At the start of a short helix in acyl carrier protein sits a serine, flanked by an aspartate and a leucine. In this protein family, that serine bears the phosphopantetheine arm that holds growing fatty acid chains. Here it is part of the site for a designed nanobody, along with a strip of hydrophobic side chains bordered by acidic ones.

The target sequence is: MDERFLKVTAIISEQLDVDIEKITLETSLIDDLEADSLDVVELIMAFEDEFGTKIDETALENIQTVDDIINAIS

The starting nanobody is: DVQLVESGGGLVQAGGSLRLSCAASGFTFSDYSMYWGRQAPGKGREWVSGIDEDGSRIAYAKSVKGRFTISRDNAKNTLYLQMNNLKPEDTALYYCARGEMEGPMDTYWGQGTQVTVSS

A model of the two together, with the target as the first chain:
Amino acid sequence: MDERFLKVTAIISEQLDVDIEKITLETSLIDDLEADSLDVVELIMAFEDEFGTKIDETALENIQTVDDIINAIS
Amino acid sequence: DVQLVESGGGLVQAGGSLRLSCAASGFTFSDYSMYWGRQAPGKGREWVSGIDEDGSRIAYAKSVKGRFTISRDNAKNTLYLQMNNLKPEDTALYYCARGEMEGPMDTYWGQGTQVTVSS
């Protein structure tokens, strides 16, 4: 199991108050978890802090799923 | 036309305070989440804080939490960022941004106001 996946799903589960077992690589933040713009920005800030990285603006425009997030922080 | 105009930047010594304003026009301000971002020299843009339409939900980057306060005045179409206990690492061009609720994450950004914190 990818360490980044575990950390990403834990952060999503905590901030959106969703069951961590419902979150897969294919889960969409907006469509599946009904995240709004503020939720997404807050999540991005949490990911950047956790992984010590900046999510590039071009990659951010293409982020829809958990897998997209993992690729953007890699 | 959507316009976001930041102001209130300047030169301040470490430990000091500044209050940034963002005047919004060309859209219904109270329908949108609003954000502050910043870009330090030689670095990418990063999010600083966000606030929802009625101000009831607020988010901060860990590096500014407890020092910065975001607020909005929907009657004046204005977003604010109160920055206290400023540090040299807060030096950046500060942008306000309007969140988009439909379609891709396509954020509309202002022109920015420079904040410079001397040690």

All structures and outcomes below are computed, and none has been tested at the bench. Numbering runs sequentially along each chain and follows no antibody scheme.

In the starting model, binder Y35 hydrogen bonds to that serine, target S37. Binder W47 lies against target V41 and M45, binder R57 pairs with target D36 and D39, and the binder's M101 and M105 reach target D36 and V40, respectively. Each round mutates the best design so far, called the parent.

## Round 1: position 107

The first mutation is T to I at position 107, in the binder's CDR3 loop, where the threonine has no lasting contact with the target. Predicted binding is stronger, and this design becomes the parent. The isoleucine makes no lasting contact either, so the contacts do not explain the gain.

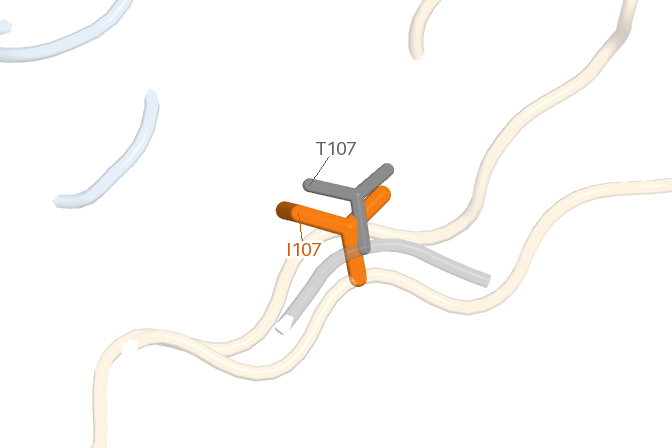
T to I at position 107, with the old side chain gray and the new one orange; target residues, blue in close-ups, are too distant to appear here. Throughout, dashed lines are the polar contacts of just the one model drawn; some don't hold up in repeat predictions, and the text doesn't count them.

## Round 2: position 101

Next comes M to G at position 101, also in CDR3. In the current parent, this methionine has no steady hold on the target. The modelled interaction is about the same, so the parent stays. The glycine finds no partner, though binder W109 now rests against target E57. The methionine side chain seems to contribute little at this stage.

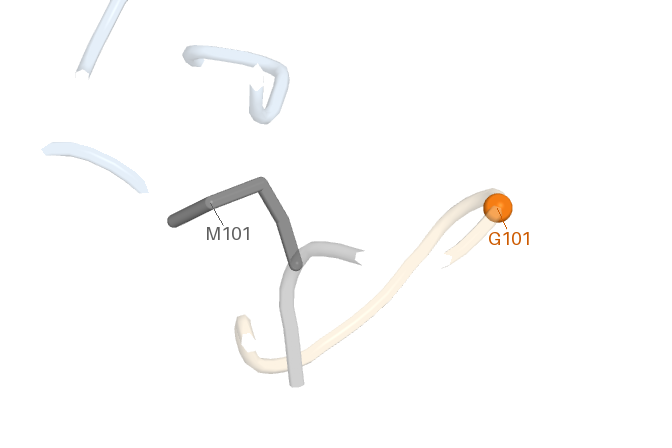
M to G at position 101, with the old binder overlaid on the new pose and no target residue near enough to draw.

## Round 3: positions 57 and 101

This round combines R to H at position 57, in CDR2, with M to L at position 101. The arginine forms salt bridges with target D36 and D39 and leans on L38, while the methionine has no regular partner.

The pair is expected to reduce affinity and is dropped. The histidine keeps target L38 and hydrogen bonds to E42, but both salt bridges vanish, and the new leucine stays unengaged. Histidine is shorter than arginine and mostly neutral, which is a likely cause, although the two mutations are not separated.

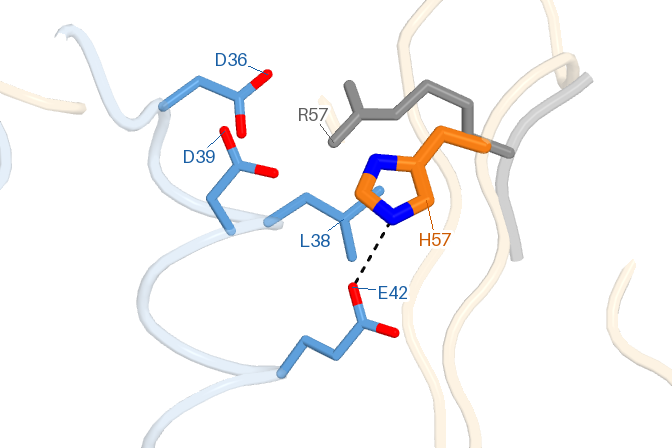
R to H at position 57, with target D36, L38, D39 and E42.

## Round 4: positions 50 and 59

Two CDR2 residues change: G to S at position 50 and A to V at position 59. The glycine grazes target L38, and the alanine sits against target E42. Predicted binding is far weaker, and the parent is kept. The variant has no reliable placement on the target. Crowding is plausible because both residues grow, but this round cannot assign it to either.

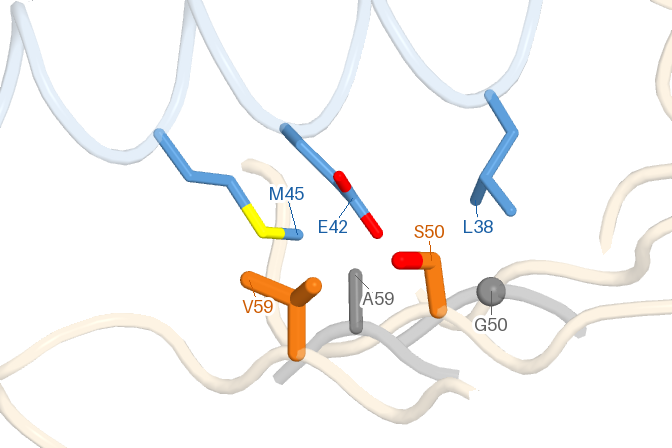
G to S at position 50 and A to V at position 59, with target L38, E42 and M45.

## Round 5: position 104

The mutation is P to G at position 104, replacing a CDR3 proline that makes no consistent target contact. The modelled interaction gets stronger, and the glycine is carried forward.

It only brushes target I30, but the backbone of neighbouring binder G103 gains a hydrogen bond to target Q64, and binder W109 settles against target E57. Proline restricts the backbone while glycine frees it, so the loop can probably now adopt a shape that fits the surface better.

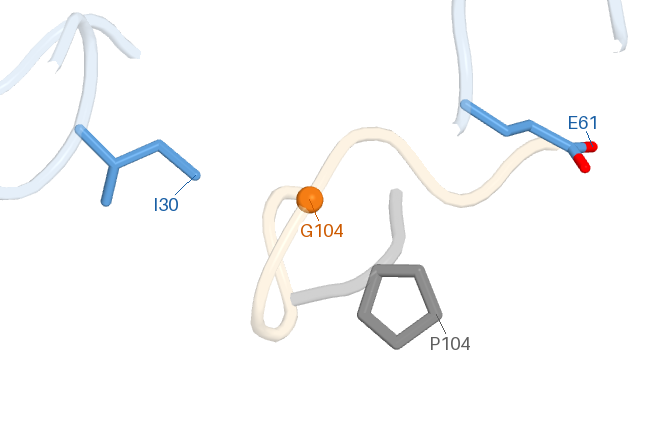
P to G at position 104, with target I30 and E61.

## Round 6: positions 57 and 104

Here R to H at position 57 comes with G to L at position 104. The arginine bridges target D36 and D39 and touches L38, and the glycine skims target I30. Together they are expected to reduce affinity sharply, so neither is kept.

Histidine again trades the salt bridges for a hydrogen bond to target E42, and the leucine finds nothing steady to rest on. Binder M101 also loses target V40, and binder G103 loses its bond to target Q64. Both loops appear to suffer, in unknown proportions.

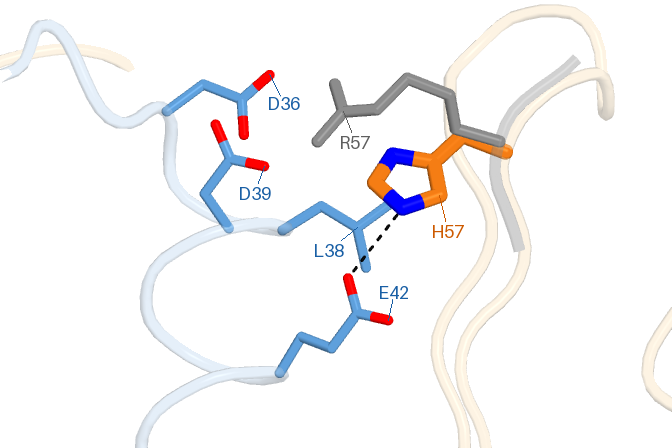
R to H at position 57, shown with target D36, L38, D39 and E42.

## Round 7: position 105

M to I at position 105 alters a CDR3 side chain that lies across target S37, V40 and L60. Predicted binding weakens, and the methionine stays. Of those three partners, isoleucine keeps only V40, while binder M101 loses its own contact with that valine. Isoleucine branches right beside the backbone, which may make it the wrong shape to span this patch.

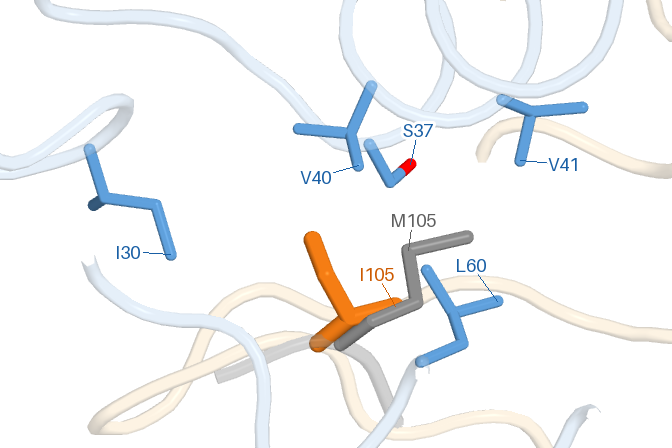
M to I at position 105, with target I30, S37, V40, V41 and L60.

## Round 8: position 55

In CDR2, G to S at position 55 changes a residue with no stable target contact. Expected affinity hardly moves, and the parent is retained. The serine does not engage the target either, which probably explains the indifference.

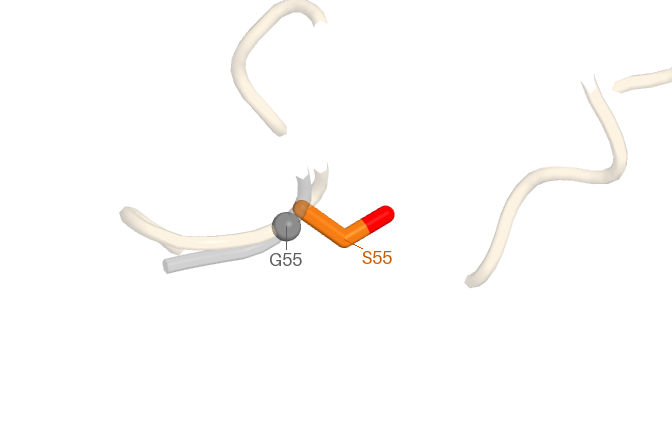
G to S at position 55, with no target residue close enough to show.

## Round 9: position 57

R to P at position 57 replaces the arginine that meets target D36, L38 and D39. The modelled interaction gets much weaker, and the mutation is discarded. No dependable bound arrangement emerges. Proline offers the aspartates no positive charge, and its ring may also distort the CDR2 backbone.

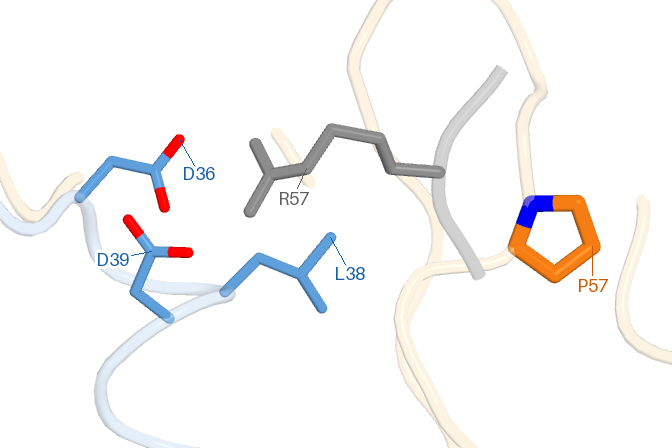
R to P at position 57, with the variant overlaid on the parent's pose beside target D36, L38 and D39.

## Round 10: position 33

The mutation is S to Y at position 33, in CDR1, where the serine lightly touches target S37 and L38. This is expected to reduce affinity greatly, so the parent stands. The nanobody can no longer be placed with confidence. A reasonable guess is that an aromatic ring has no room so close to the start of the target helix.

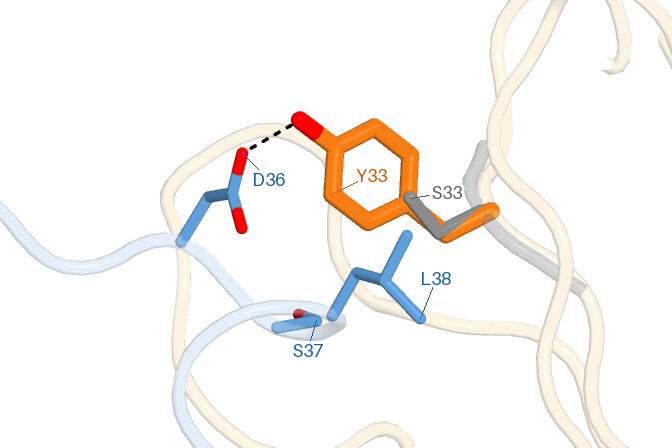
S to Y at position 33, with target D36, S37 and L38.

## Round 11: positions 101 and 105

Both CDR3 methionines change, with M to I at position 101 and M to L at position 105. In this parent, the first contacts target I30, D36, S37 and V40, and the second covers target S37, V40 and L60. Predicted binding is stronger, and the double mutant becomes the parent.

Binder I101 keeps target I30, D36 and S37, and binder L105 keeps all three of its predecessor's partners, which isoleucine did not in round 7. Both new side chains are less flexible than methionine, so they may cover much the same surface while giving up less freedom. Neither can be credited alone.

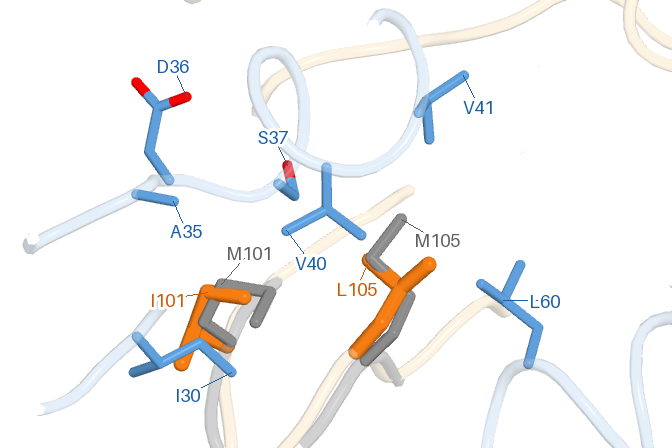
M to I at position 101 and M to L at position 105, with target I30, A35, D36, S37, V40, V41 and L60.

## Round 12: position 35

Next is Y to S at position 35, in CDR1. The tyrosine hydrogen bonds to target S37 and to the backbone of S37 and L38, and it presses against both residues and V41. The modelled interaction gets weaker, so the tyrosine is kept.

The serine makes only glancing contact with target L38 and V41, and the nanobody shifts. Binder S33 picks up target S37 and L38, and binder R45 switches its salt bridge from target E57 to E48. Binder E46 and W47 lose their links to target K54 and L60, a salt bridge and a packing contact. Tyrosine's reach apparently helps fix the whole orientation.

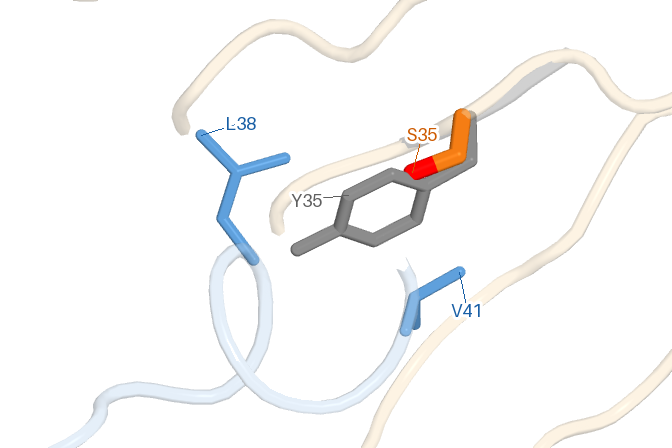
Y to S at position 35, with the old binder overlaid on the new pose beside target L38 and V41.

## Round 13: position 59

A to V at position 59 now appears alone, replacing the alanine that rests on target E42. Predicted binding is essentially unchanged, and the parent stays. Valine keeps that contact and adds target L38, to no evident benefit. This points to the serine at position 50, or the combination, as the trouble in round 4, though the parent has changed since then.

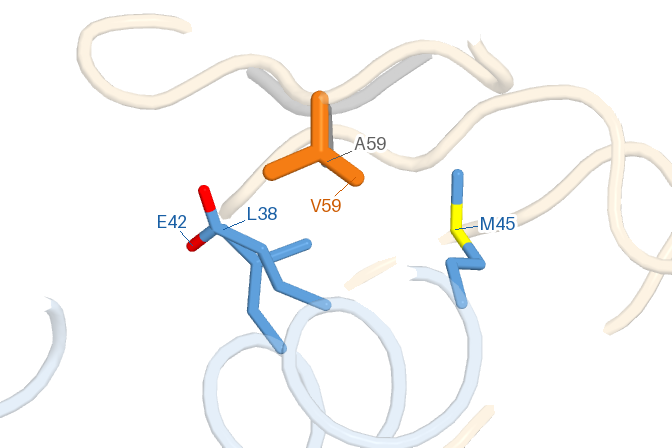
A to V at position 59, with target L38, E42 and M45.

## Round 14: position 57

With R to V at position 57, a compact hydrophobic residue replaces the arginine that pairs with target D36 and D39 and lies along L38. Predicted binding is far weaker, and the arginine remains. The variant yields no trustworthy pose. Valine lacks proline's backbone restrictions, so the loss of the long, charged side chain is the simplest explanation for both results.

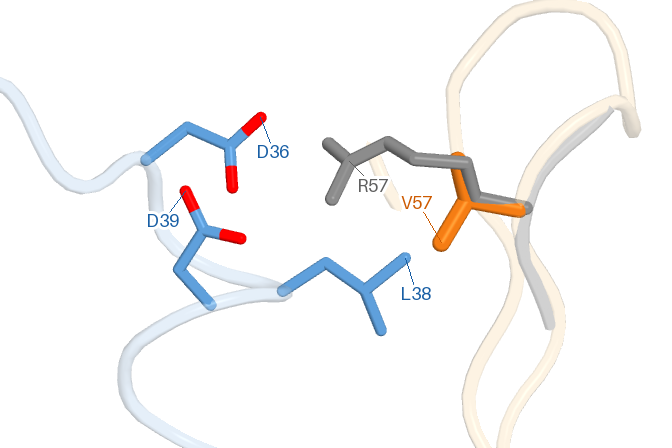
R to V at position 57, with the variant overlaid on the parent's pose beside target D36, L38 and D39.

## Round 15: positions 101 and 103

This round pairs I to G at position 101 with G to E at position 103. The isoleucine contacts target I30, D36 and S37, and the backbone at position 103 bonds to target Q64. The modelled interaction weakens a great deal, and both are dropped.

Neither new residue holds on to the target. Contacts do appear from binder S33, R45 and L105 to target S37, E57 and I30, respectively, but evidently do not compensate. Unlike in round 2, position 101 now has packing to lose, and an acidic target may also repel the glutamate. Either could be responsible.

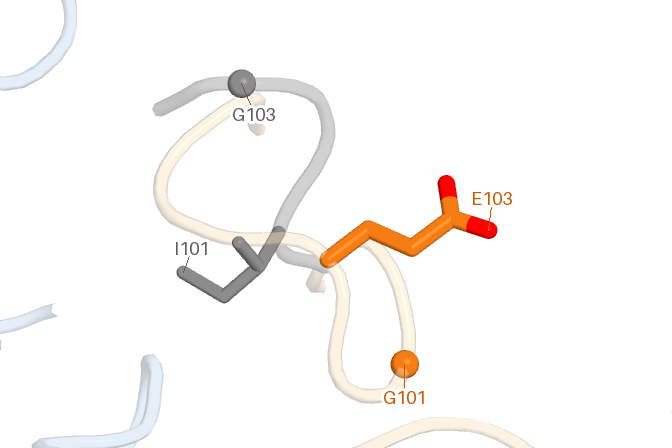
I to G at position 101 and G to E at position 103, with the old binder overlaid on the new pose and no target residue near enough to draw.

## Round 16: position 50

G to P at position 50 changes the glycine that just reaches target L38. The mutation is expected to reduce affinity and is not kept. Proline fits against target L38 and M45, and binder S33 also closes in on L38. The added contact probably comes at the cost of crowding or backbone strain.

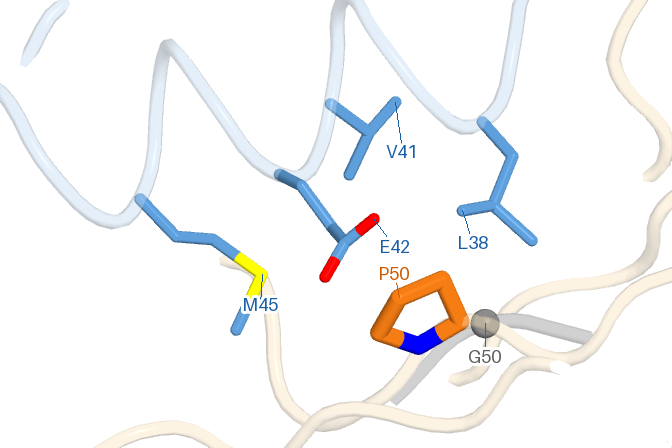
G to P at position 50, with target L38, V41, E42 and M45.

## Round 17: positions 57 and 103

The mutations are R to W at position 57 and G to L at position 103. The arginine engages target D36, L38 and D39, and the glycine backbone bonds to target Q64. Predicted binding is much weaker, leaving the parent in place. There is no convincing pose to inspect. Tryptophan cannot form the salt bridges, which fits the other losses at position 57, though the leucine may also disturb CDR3.

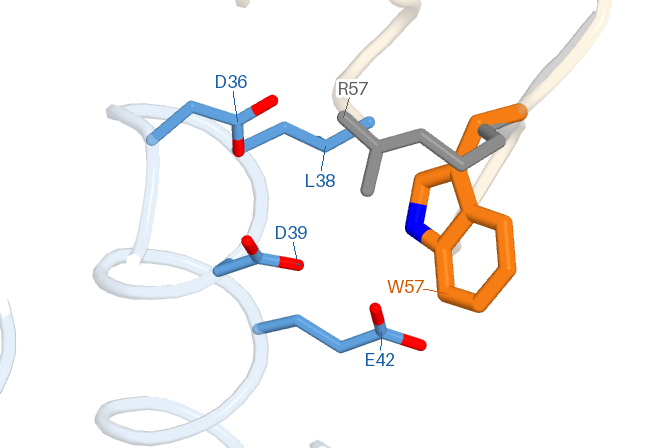
R to W at position 57, with the variant overlaid on the parent's pose beside target D36, L38, D39 and E42.

## Round 18: positions 50 and 99

Two glycines change, with G to I at position 50 and G to Y at position 99, in CDR3. They make faint contact with target L38 and S37, respectively. The modelled interaction gets far weaker, and both glycines stay.

The isoleucine meets target L38, V41, E42 and M45, and the new tyrosine meets target S37 and V41. Binder I101 gains a backbone hydrogen bond to target S37, but binder Y35 loses its hydrogen bonds to that serine, and binder L105 leaves it while gaining target E61. The extra bulk, from either mutation or both, seems to displace more valuable interactions.

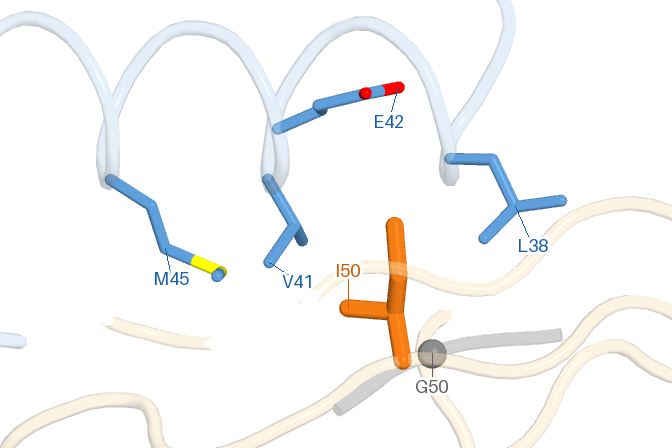
G to I at position 50, with target L38, V41, E42 and M45.

## The resulting design

The best design is the one from round 11: DVQLVESGGGLVQAGGSLRLSCAASGFTFSDYSMYWGRQAPGKGREWVSGIDEDGSRIAYAKSVKGRFTISRDNAKNTLYLQMNNLKPEDTALYYCARGEIEGGLDIYWGQGTQVTVSS

It carries M to I at position 101, P to G at position 104, M to L at position 105 and T to I at position 107, all in CDR3. Its predicted binding is far stronger than the starting nanobody's, and its interface is modelled with confidence.

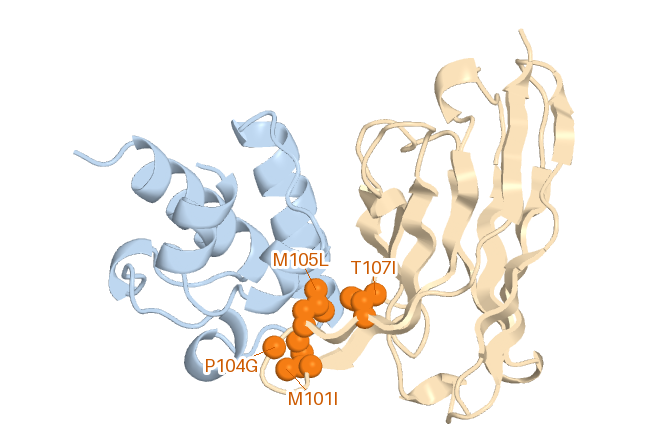
The final complex, with the target pale blue, the binder pale orange and the side chains that differ from the start as orange spheres.

## What this target wants

The predictions favor two anchors near the start of the target helix. One is a tyrosine at binder position 35, hydrogen bonding to target S37 and the adjacent backbone. The other is an arginine at binder position 57, bridging target D36 and D39. Every variant lacking that arginine has weaker predicted binding.

In CDR3, the models favor isoleucine at 101 together with leucine at 105, covering target I30, D36, S37, V40 and L60. Glycines at 103 and 104 appear to let the backbone reach target Q64, and isoleucine at 107 helps for reasons the contacts do not reveal. The framework completes the modelled interface, with binder W47 on target V41, M45 and L60, binder R45 and W109 on target E57, and binder E46 on target K54, although none of these is tested by mutation.

The predictions argue against neutral replacements at binder position 57, isoleucine at 105, and added bulk where small residues face the helix. That last caution applies to positions 33 and 50, and possibly to 99, which changes only as part of a pair. At those positions, a larger side chain can touch more of the target and still lower the expected affinity.